# Mutating a helical minibinder against a bacterial ABM domain-containing protein

The starting design was a 64-residue minibinder that laid its second and third helices against a mostly helical patch of the target, a bacterial ABM domain-containing protein. All structures and outcomes here came from computational prediction, and binding was never measured.

Target sequence: MIYNNVLLTVKNTDDVDTVRELLAEQARLSREEPGCERFEVYHSQADRQQFMLVERWQTAVDLAQHKEAKAFTELYIPKVIPLVERVPHLSDMVWP

Starting binder sequence: NFVDRLLEAFAPLSEDNFFVALIKQYGRRAKKARKAGDTEAYERYVKLIKMLIDIYIEEVEAAQ

The two are predicted to dock like this:
Amino acid sequence: MIYNNVLLTVKNTDDVDTVRELLAEQARLSREEPGCERFEVYHSQADRQQFMLVERWQTAVDLAQHKEAKAFTELYIPKVIPLVERVPHLSDMVWP
Amino acid sequence: NFVDRLLEAFAPLSEDNFFVALIKQYGRRAKKARKAGDTEAYERYVKLIKMLIDIYIEEVEAAQ
């Protein structure tokens, strides 16, 4: 199981609603991909420019294939990534 | 060829960087698509690579 957590900070406040909608669509599409066990998007209450992606992929191969999939190549890279700063937190599960 | 020069230029860069890793991955896919004669796939990967390069350069410049 791959625990691919990601912090996304929206660069400009005017883009927050756009990024929120794009990430919602990305999550809907990604959950249908092979090996996607969890794909959740959280919008911080304390910092409205801050989003968290909580992803679980069965294998490293599934995560690699996600980077070829529609959600990633048609939404994330071209539309989301230009609007955000990205900090990856690939993780180990400490306790379920 | 653009993809060959790109992969050569990015080879020494760490794939711990999100953009570097994706540029290398899509570069390999573009090279495979070119060898297979798959023009549509080749152009799709080249478009993605160009977007990633633009973002990567912007991020490097902002960090200075």
């Amino acid at each position: 199981m791959i625990y691919n957590n990601v912090l996304l900070t929206v660069k400009n406040t005017d883009d927050v609603d756009t990024v929120r909608e794009l990430l919602a669509e990305q999550a809907r599409l990604s959950r249908e991909e092979p090996g996607c066990e969890r794909f959740e998007v959280y919008h911080s209450q304390a910092d409205r420019q801050q989003f968290m992606l909580v992803e679980r992929w069965q294998t490293a191969v599934d995560l690699a294939q996600h980077k070829e999939a529609k959600a990633f190549t048609e939404l994330y890279i071209p539309k989301v990534i230009p609007l955000v700063e990205r900090v990856p937190h690939l993780s180990d599960m400490v306790w379920p | 060829n653009f993809v060959d020069r790109l992969l050569e230029a990015f080879a020494p860069l760490s794939e711990d960087n999100f953009f570097v890793a994706l540029i290398k991955q899509y570069g390999r896919r573009a090279k495979k698509a070119r060898k297979a004669g798959d023009t549509e796939a080749y152009e799709r990967y080249v478009k993605l690579i160009k977007m990633l390069i633009d973002i990567y350069i912007e991020e490097v410049e902002a960090a200075q």

On binder helix 2, Phe18, Phe19 and Leu22 covered the target surface around Phe72 and Ile81. From helix 3, Leu48, Met51, Leu52 and Ile55 lay along target Thr73, Ile77, Pro78, Ile81 and Pro82. Polar contacts centred on target Glu68, which met binder Gln25, Arg29 and Tyr45, while binder Tyr26 hydrogen-bonded to the backbone of target Lys67.

Every mutation below was in the binder. Each mutant was made from and compared with the reference, the best design up to that point.

## Phe18 to Leu and Arg29 to Asn

Phe18 had rested against target Phe72, Ile81 and Arg86, and Arg29 had formed a salt bridge with target Glu68. Predicted binding was far weaker for this mutant, which could not be placed reliably on the target. A smaller nonpolar side chain, the lost charge or both may have been responsible.

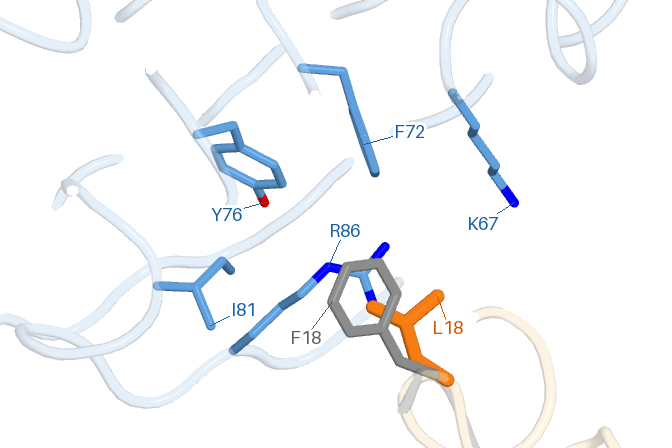
Phe18 to Leu, overlaid on the reference pose, with the old side chain gray, the new one orange and target residues, including Phe72, Ile81 and Arg86, blue. Here and below, any dashes link polar atoms that lie close in one sampled model; the text follows the consensus of the predictions, so the two can differ.

## Ile55 to Tyr

Ile55, on helix 3, had touched target Ile81 and Pro82. The mutation was predicted to improve binding greatly, and the mutant became the reference. Tyrosine kept both contacts, reached target Ile77 and hydrogen-bonded to its backbone. The ring probably covered more nonpolar surface while carrying its hydroxyl to a main-chain partner.

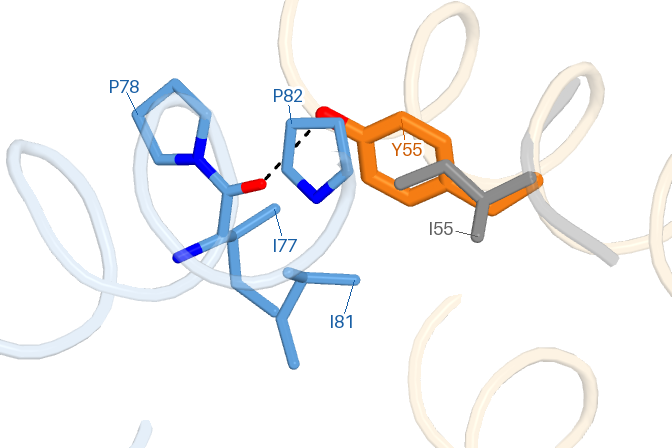
Ile55 to Tyr beside target Ile77, Pro78, Ile81 and Pro82.

## Gln25 to Phe

Gln25, on helix 2, had hydrogen-bonded to target Glu68. The mutant was far inferior by the score and gave no dependable pose. Phenylalanine cannot make that bond, though this alone need not explain the result.

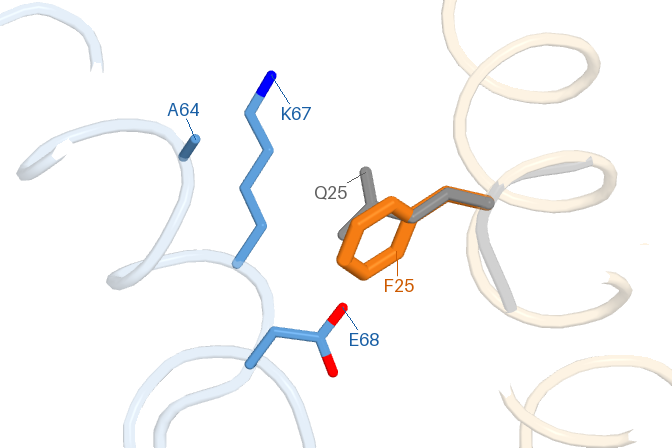
Gln25 to Phe, overlaid on the reference pose near target Ala64, Lys67 and Glu68.

## Phe19 to Asp and Leu52 to Tyr

Phe19 had leaned on target Ile81, and Leu52 on target Ile77. Together the mutations were expected to hurt badly, and the complex became uncertain. Aspartate may have put a charge against nonpolar surface, or tyrosine may have been too bulky.

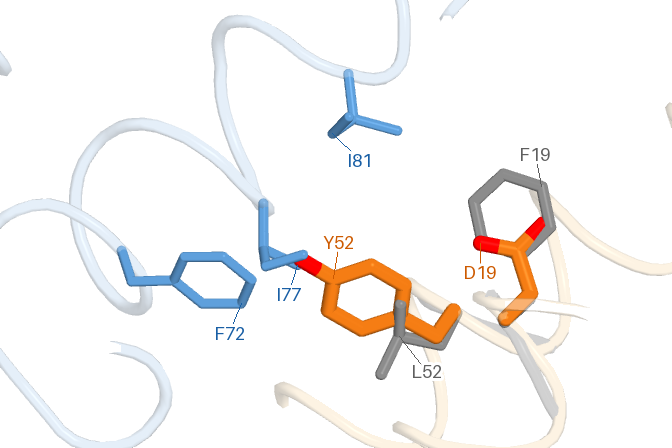
Phe19 to Asp and Leu52 to Tyr, overlaid on the reference pose with target Phe72, Ile77 and Ile81.

## Glu61 to Arg

Glu61, near the end of helix 3, had no lasting contact with the target. Predicted binding was essentially unchanged, and the reference stayed. Arginine found no partner either, which likely explains why reversing the charge mattered little.

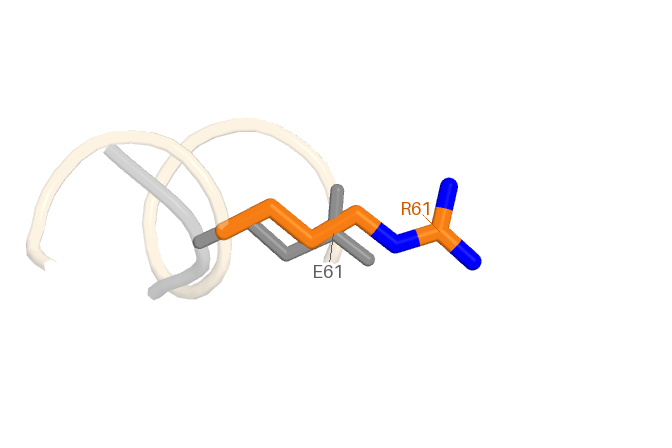
Glu61 to Arg, with no target residue close enough to draw.

## Arg29 to Lys

Arg29, on helix 2, had paired with the negative charge of target Glu68. Predicted binding was stronger with lysine, and the mutation was carried forward. Lys29 kept the positive charge but only grazed Glu68, so the contacts did not explain the gain.

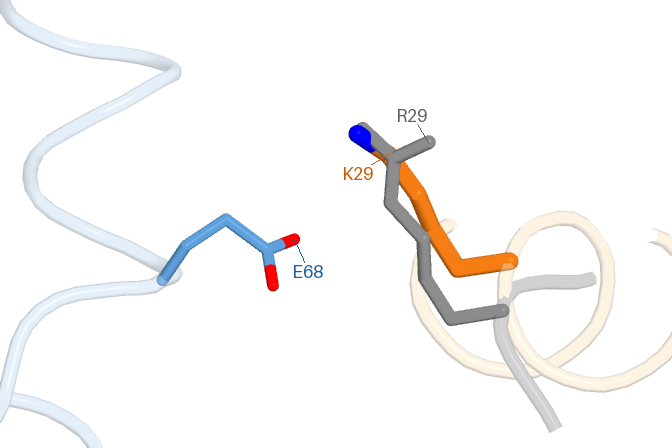
Arg29 to Lys beside target Glu68.

## Lys29 to Arg and Tyr55 to Leu

Lys29 had brushed target Glu68, while Tyr55 had engaged target Ile77, Ile81 and Pro82. The pair was predicted to impair binding severely. Arginine restored the salt bridge, but Leu55 reached only Pro82 and lacked the backbone hydrogen bond, and binder Leu48 came away from Ile77. The losses along helix 3 seemed the likelier cause, although the two mutations were not separated here.

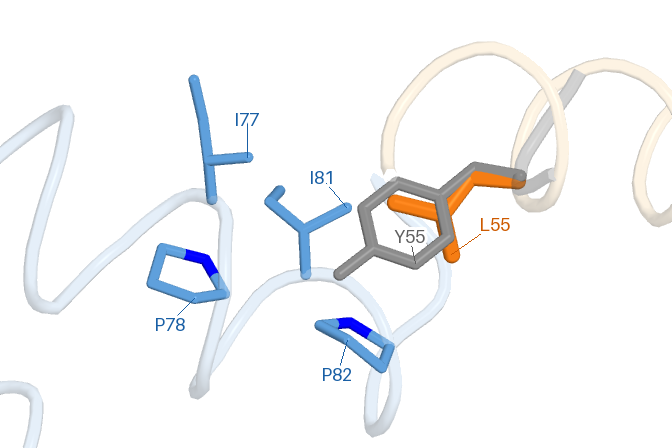
Tyr55 to Leu with target Ile77, Pro78, Ile81 and Pro82.

## Gln25 to Phe, with Lys29 present

In this reference, Gln25 made only glancing contact with target Ala64, Lys67 and Glu68. Predicted binding was again far weaker with phenylalanine, and no trustworthy pose emerged. With the glutamine so lightly engaged, a lost hydrogen bond was a poor explanation.

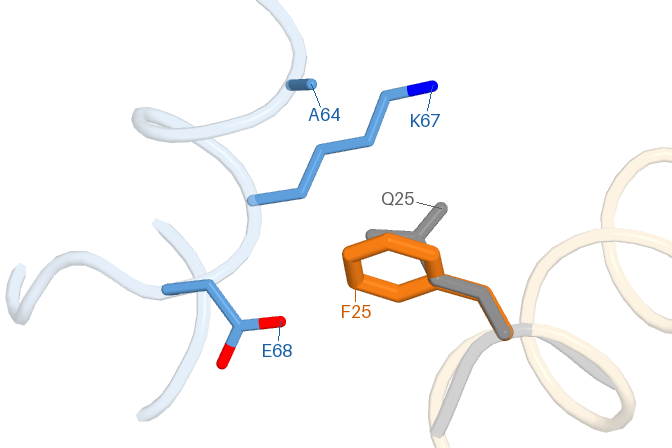
Gln25 to Phe, superimposed on the reference pose by target Ala64, Lys67 and Glu68.

## Phe18 to Arg and Leu22 to Phe

Both original residues had touched target Phe72, and Phe18 had also met target Ile81 and Arg86. By the score, the mutant was far inferior, and its placement was unreliable. Arg18 may have repelled Arg86, or the larger Phe22 may have crowded Phe72.

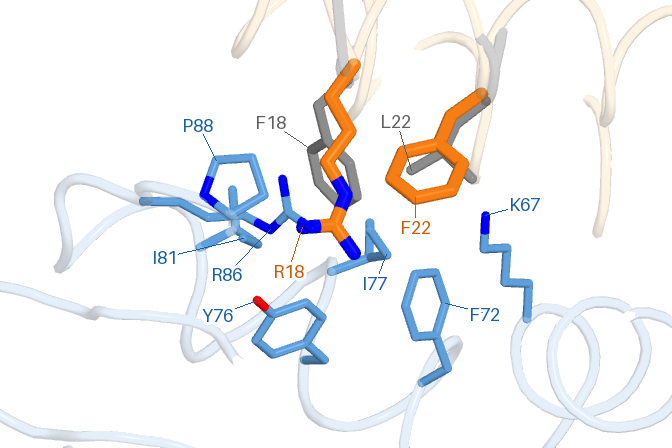
Phe18 to Arg and Leu22 to Phe, overlaid on the reference pose near target Phe72, Ile81 and Arg86.

## Glu61 to Arg, with Lys29 present

Glu61 still lay outside the interface. The mutation was expected neither to help nor to hurt and was not kept. Arginine again formed no persistent contact.

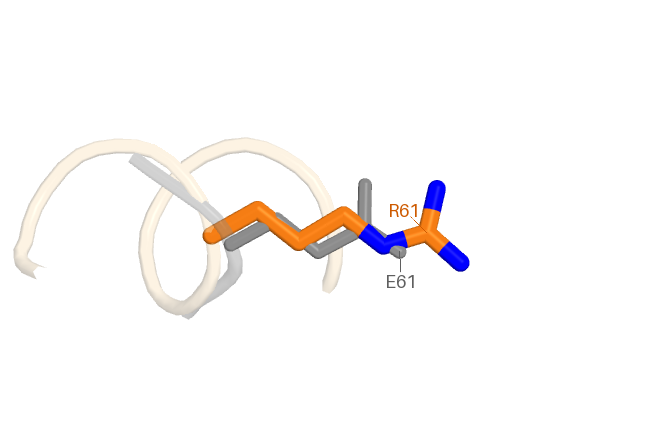
Glu61 to Arg, with no target residue within drawing range.

## Met51 to Val

Met51, on helix 3, had lain against target Pro78. This single mutation was predicted to impair binding greatly. Valine touched target Ile81 instead. Its short, branched side chain probably could not span the gap to Pro78, and valine is also less suited to a helix.

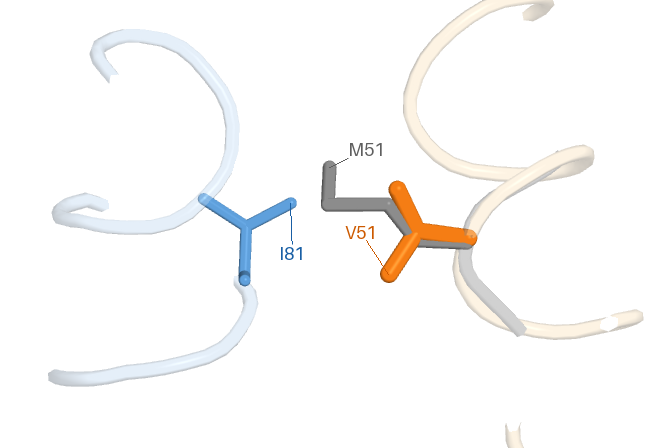
Met51 to Val near target Ile81, with the old binder laid onto the new pose.

## Ala11 to Glu and Tyr55 to Leu

Ala11, on helix 1, had no regular target partner, whereas Tyr55 had spanned target Ile77, Ile81 and Pro82. Predicted binding was much weaker. Glu11 stayed out of the interface, Leu55 retained only Pro82, and binder Leu48 lost Ile77. Binder Arg44 gained polar contacts with target Glu68 and Thr73, which apparently did not compensate.

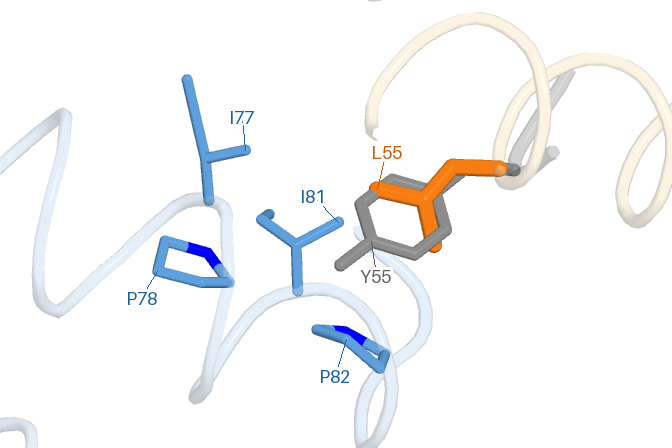
Tyr55 to Leu facing target Ile77, Pro78, Ile81 and Pro82.

## Tyr55 to Leu

Tyr55 had combined ring packing with a hydrogen bond to the backbone of target Ile77. Leucine alone was expected to hurt severely. It again touched only target Pro82, and binder Leu48 again lost Ile77. This mutation was thus sufficient for a large drop like those of the two double mutants containing it, suggesting that the site called for tyrosine's reach and perhaps its hydroxyl.

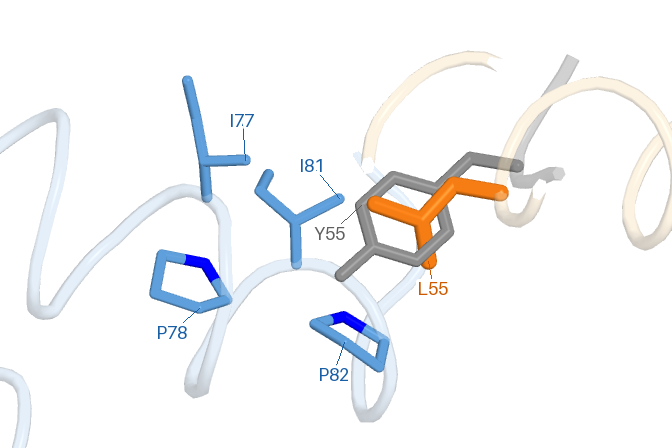
Tyr55 to Leu alongside target Ile77, Pro78, Ile81 and Pro82.

## Phe18 to Arg and Met51 to Gly

Phe18 had covered target Phe72, Ile81 and Arg86, and Met51 had covered target Pro78. The mutant proved far inferior by the score, with no credible pose. Glycine removes the side chain and tends to loosen helices, which could have sufficed given the valine result, but Arg18 may have contributed.

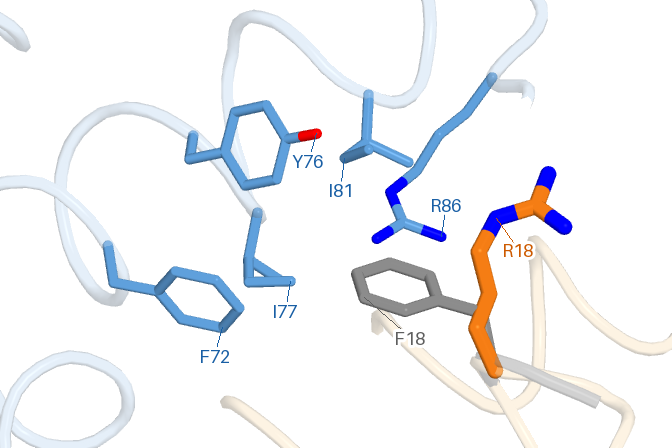
Phe18 to Arg, superimposed on the reference pose near target Phe72, Ile81 and Arg86.

## Tyr26 to Thr and Leu52 to Tyr

Tyr26 had bonded to the backbone of target Lys67, and Leu52 had sat against target Ile77. The combination was predicted to impair binding heavily, leaving the binder's position in doubt. Threonine was probably too short for that bond, and Tyr52 may have crowded the interface, but neither was tested alone.

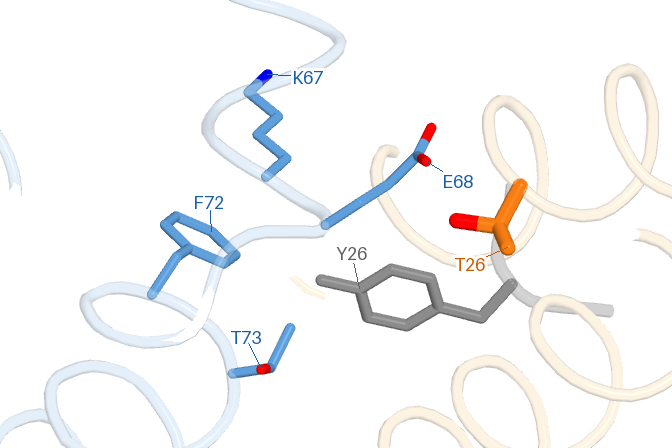
Tyr26 to Thr with target Lys67, Glu68, Phe72 and Thr73.

## Phe18 to Asp

The Phe18 ring had contacted target Phe72, Ile81 and Arg86. Predicted binding stayed about level, and the reference was retained. Asp18 formed a salt bridge with Arg86, as did binder Glu59, and binder Phe19 gained contact with the same arginine. Charge pairing seemingly offset the lost packing, an option unavailable to leucine or arginine.

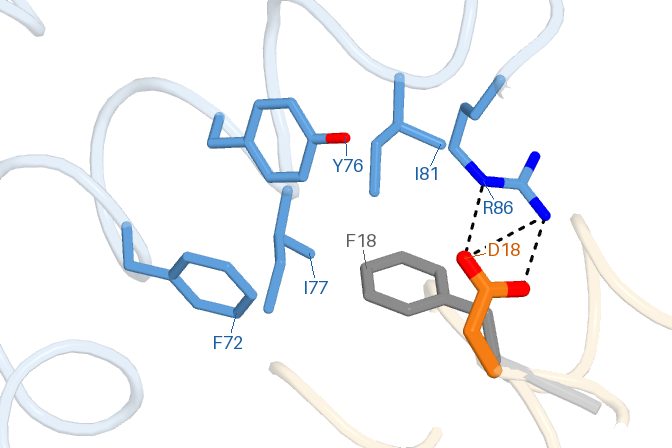
Phe18 to Asp among target Phe72, Tyr76, Ile77, Ile81 and Arg86.

## Ala21 to Ser and Gln25 to Phe

Ala21, on helix 2, had no stable target contact, and Gln25, one turn along, had skimmed target Ala64, Lys67 and Glu68. The mutant was superior by the score and became the reference. Phe25 lay against Lys67 and Glu68, plausibly along their carbon stems, and binder Leu22 and Tyr26 gained packing against Lys67. Since Phe25 alone had fared badly in the same reference, Ser21 evidently changed its effect. The serine made no steady contact with the target, so how it did so remained unclear.

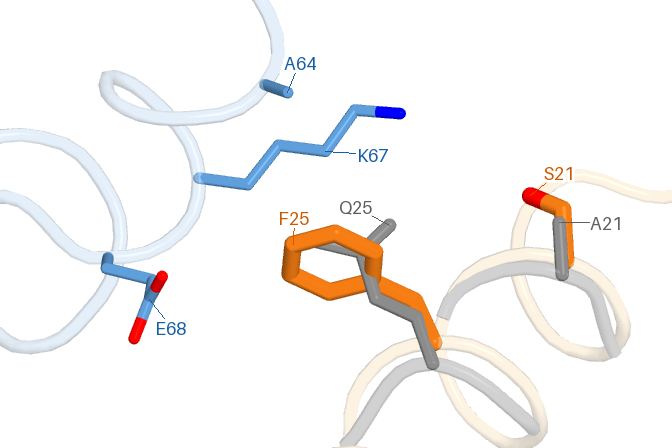
Ala21 to Ser and Gln25 to Phe near target Ala64, Lys67 and Glu68.

## Ala63 to Ser

Ala63 sat at the end of helix 3, clear of the target. The mutation was predicted to leave binding about the same and was not carried forward. Serine likewise stayed outside the interface.

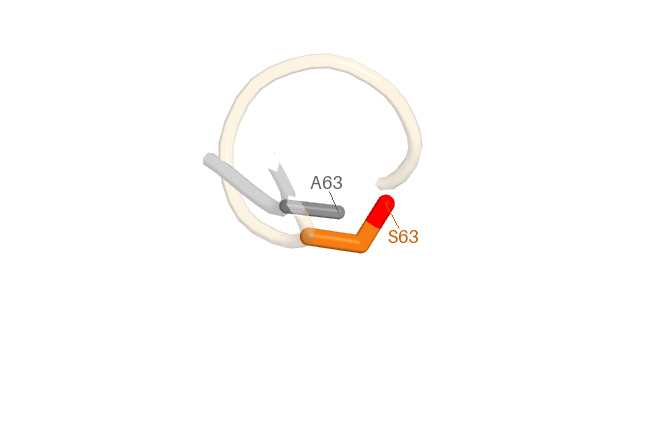
Ala63 to Ser, with no target residue near enough to show.

## The final design

The best design carried Ala21 to Ser, Gln25 to Phe, Arg29 to Lys and Ile55 to Tyr. Its predicted binding was far stronger than that of the start, and its interface was modelled with confidence.

Final binder sequence: NFVDRLLEAFAPLSEDNFFVSLIKFYGRKAKKARKAGDTEAYERYVKLIKMLIDYYIEEVEAAQ

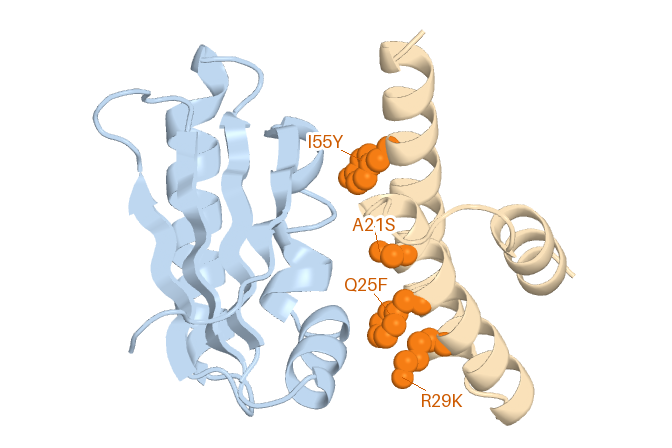
The whole final complex, with the target pale blue, the binder pale orange and side chains that differ from the start as orange spheres.

## What the target wanted from a binder

The predictions favored broad coverage of target Ile77, Pro78, Ile81 and Pro82. The clearest preferences were at binder position 55, where tyrosine packed and bonded to the backbone, and at 51, where a long methionine reached Pro78. Binder Phe19, Leu22, Leu48 and Leu52 extended this nonpolar face, though none was mutated alone. Position 18 accepted either phenylalanine for packing or aspartate to pair with target Arg86.

Around target Lys67 and Glu68, the favored design had hydrogen bonds from binder Tyr26 and Tyr45, and lysine at 29, which formed a salt bridge with Glu68 in the final model. Phe25 was favored only alongside Ser21.

The predictions argued against Leu55, Val51 and Phe25 without Ser21. Binder Leu18, Arg18, Asp19, Phe22, Thr26, Asn29, Gly51 and Tyr52 were suspect too, but appeared only in double mutants. The mutations at 61 and 63, away from the interface, brought no expected benefit.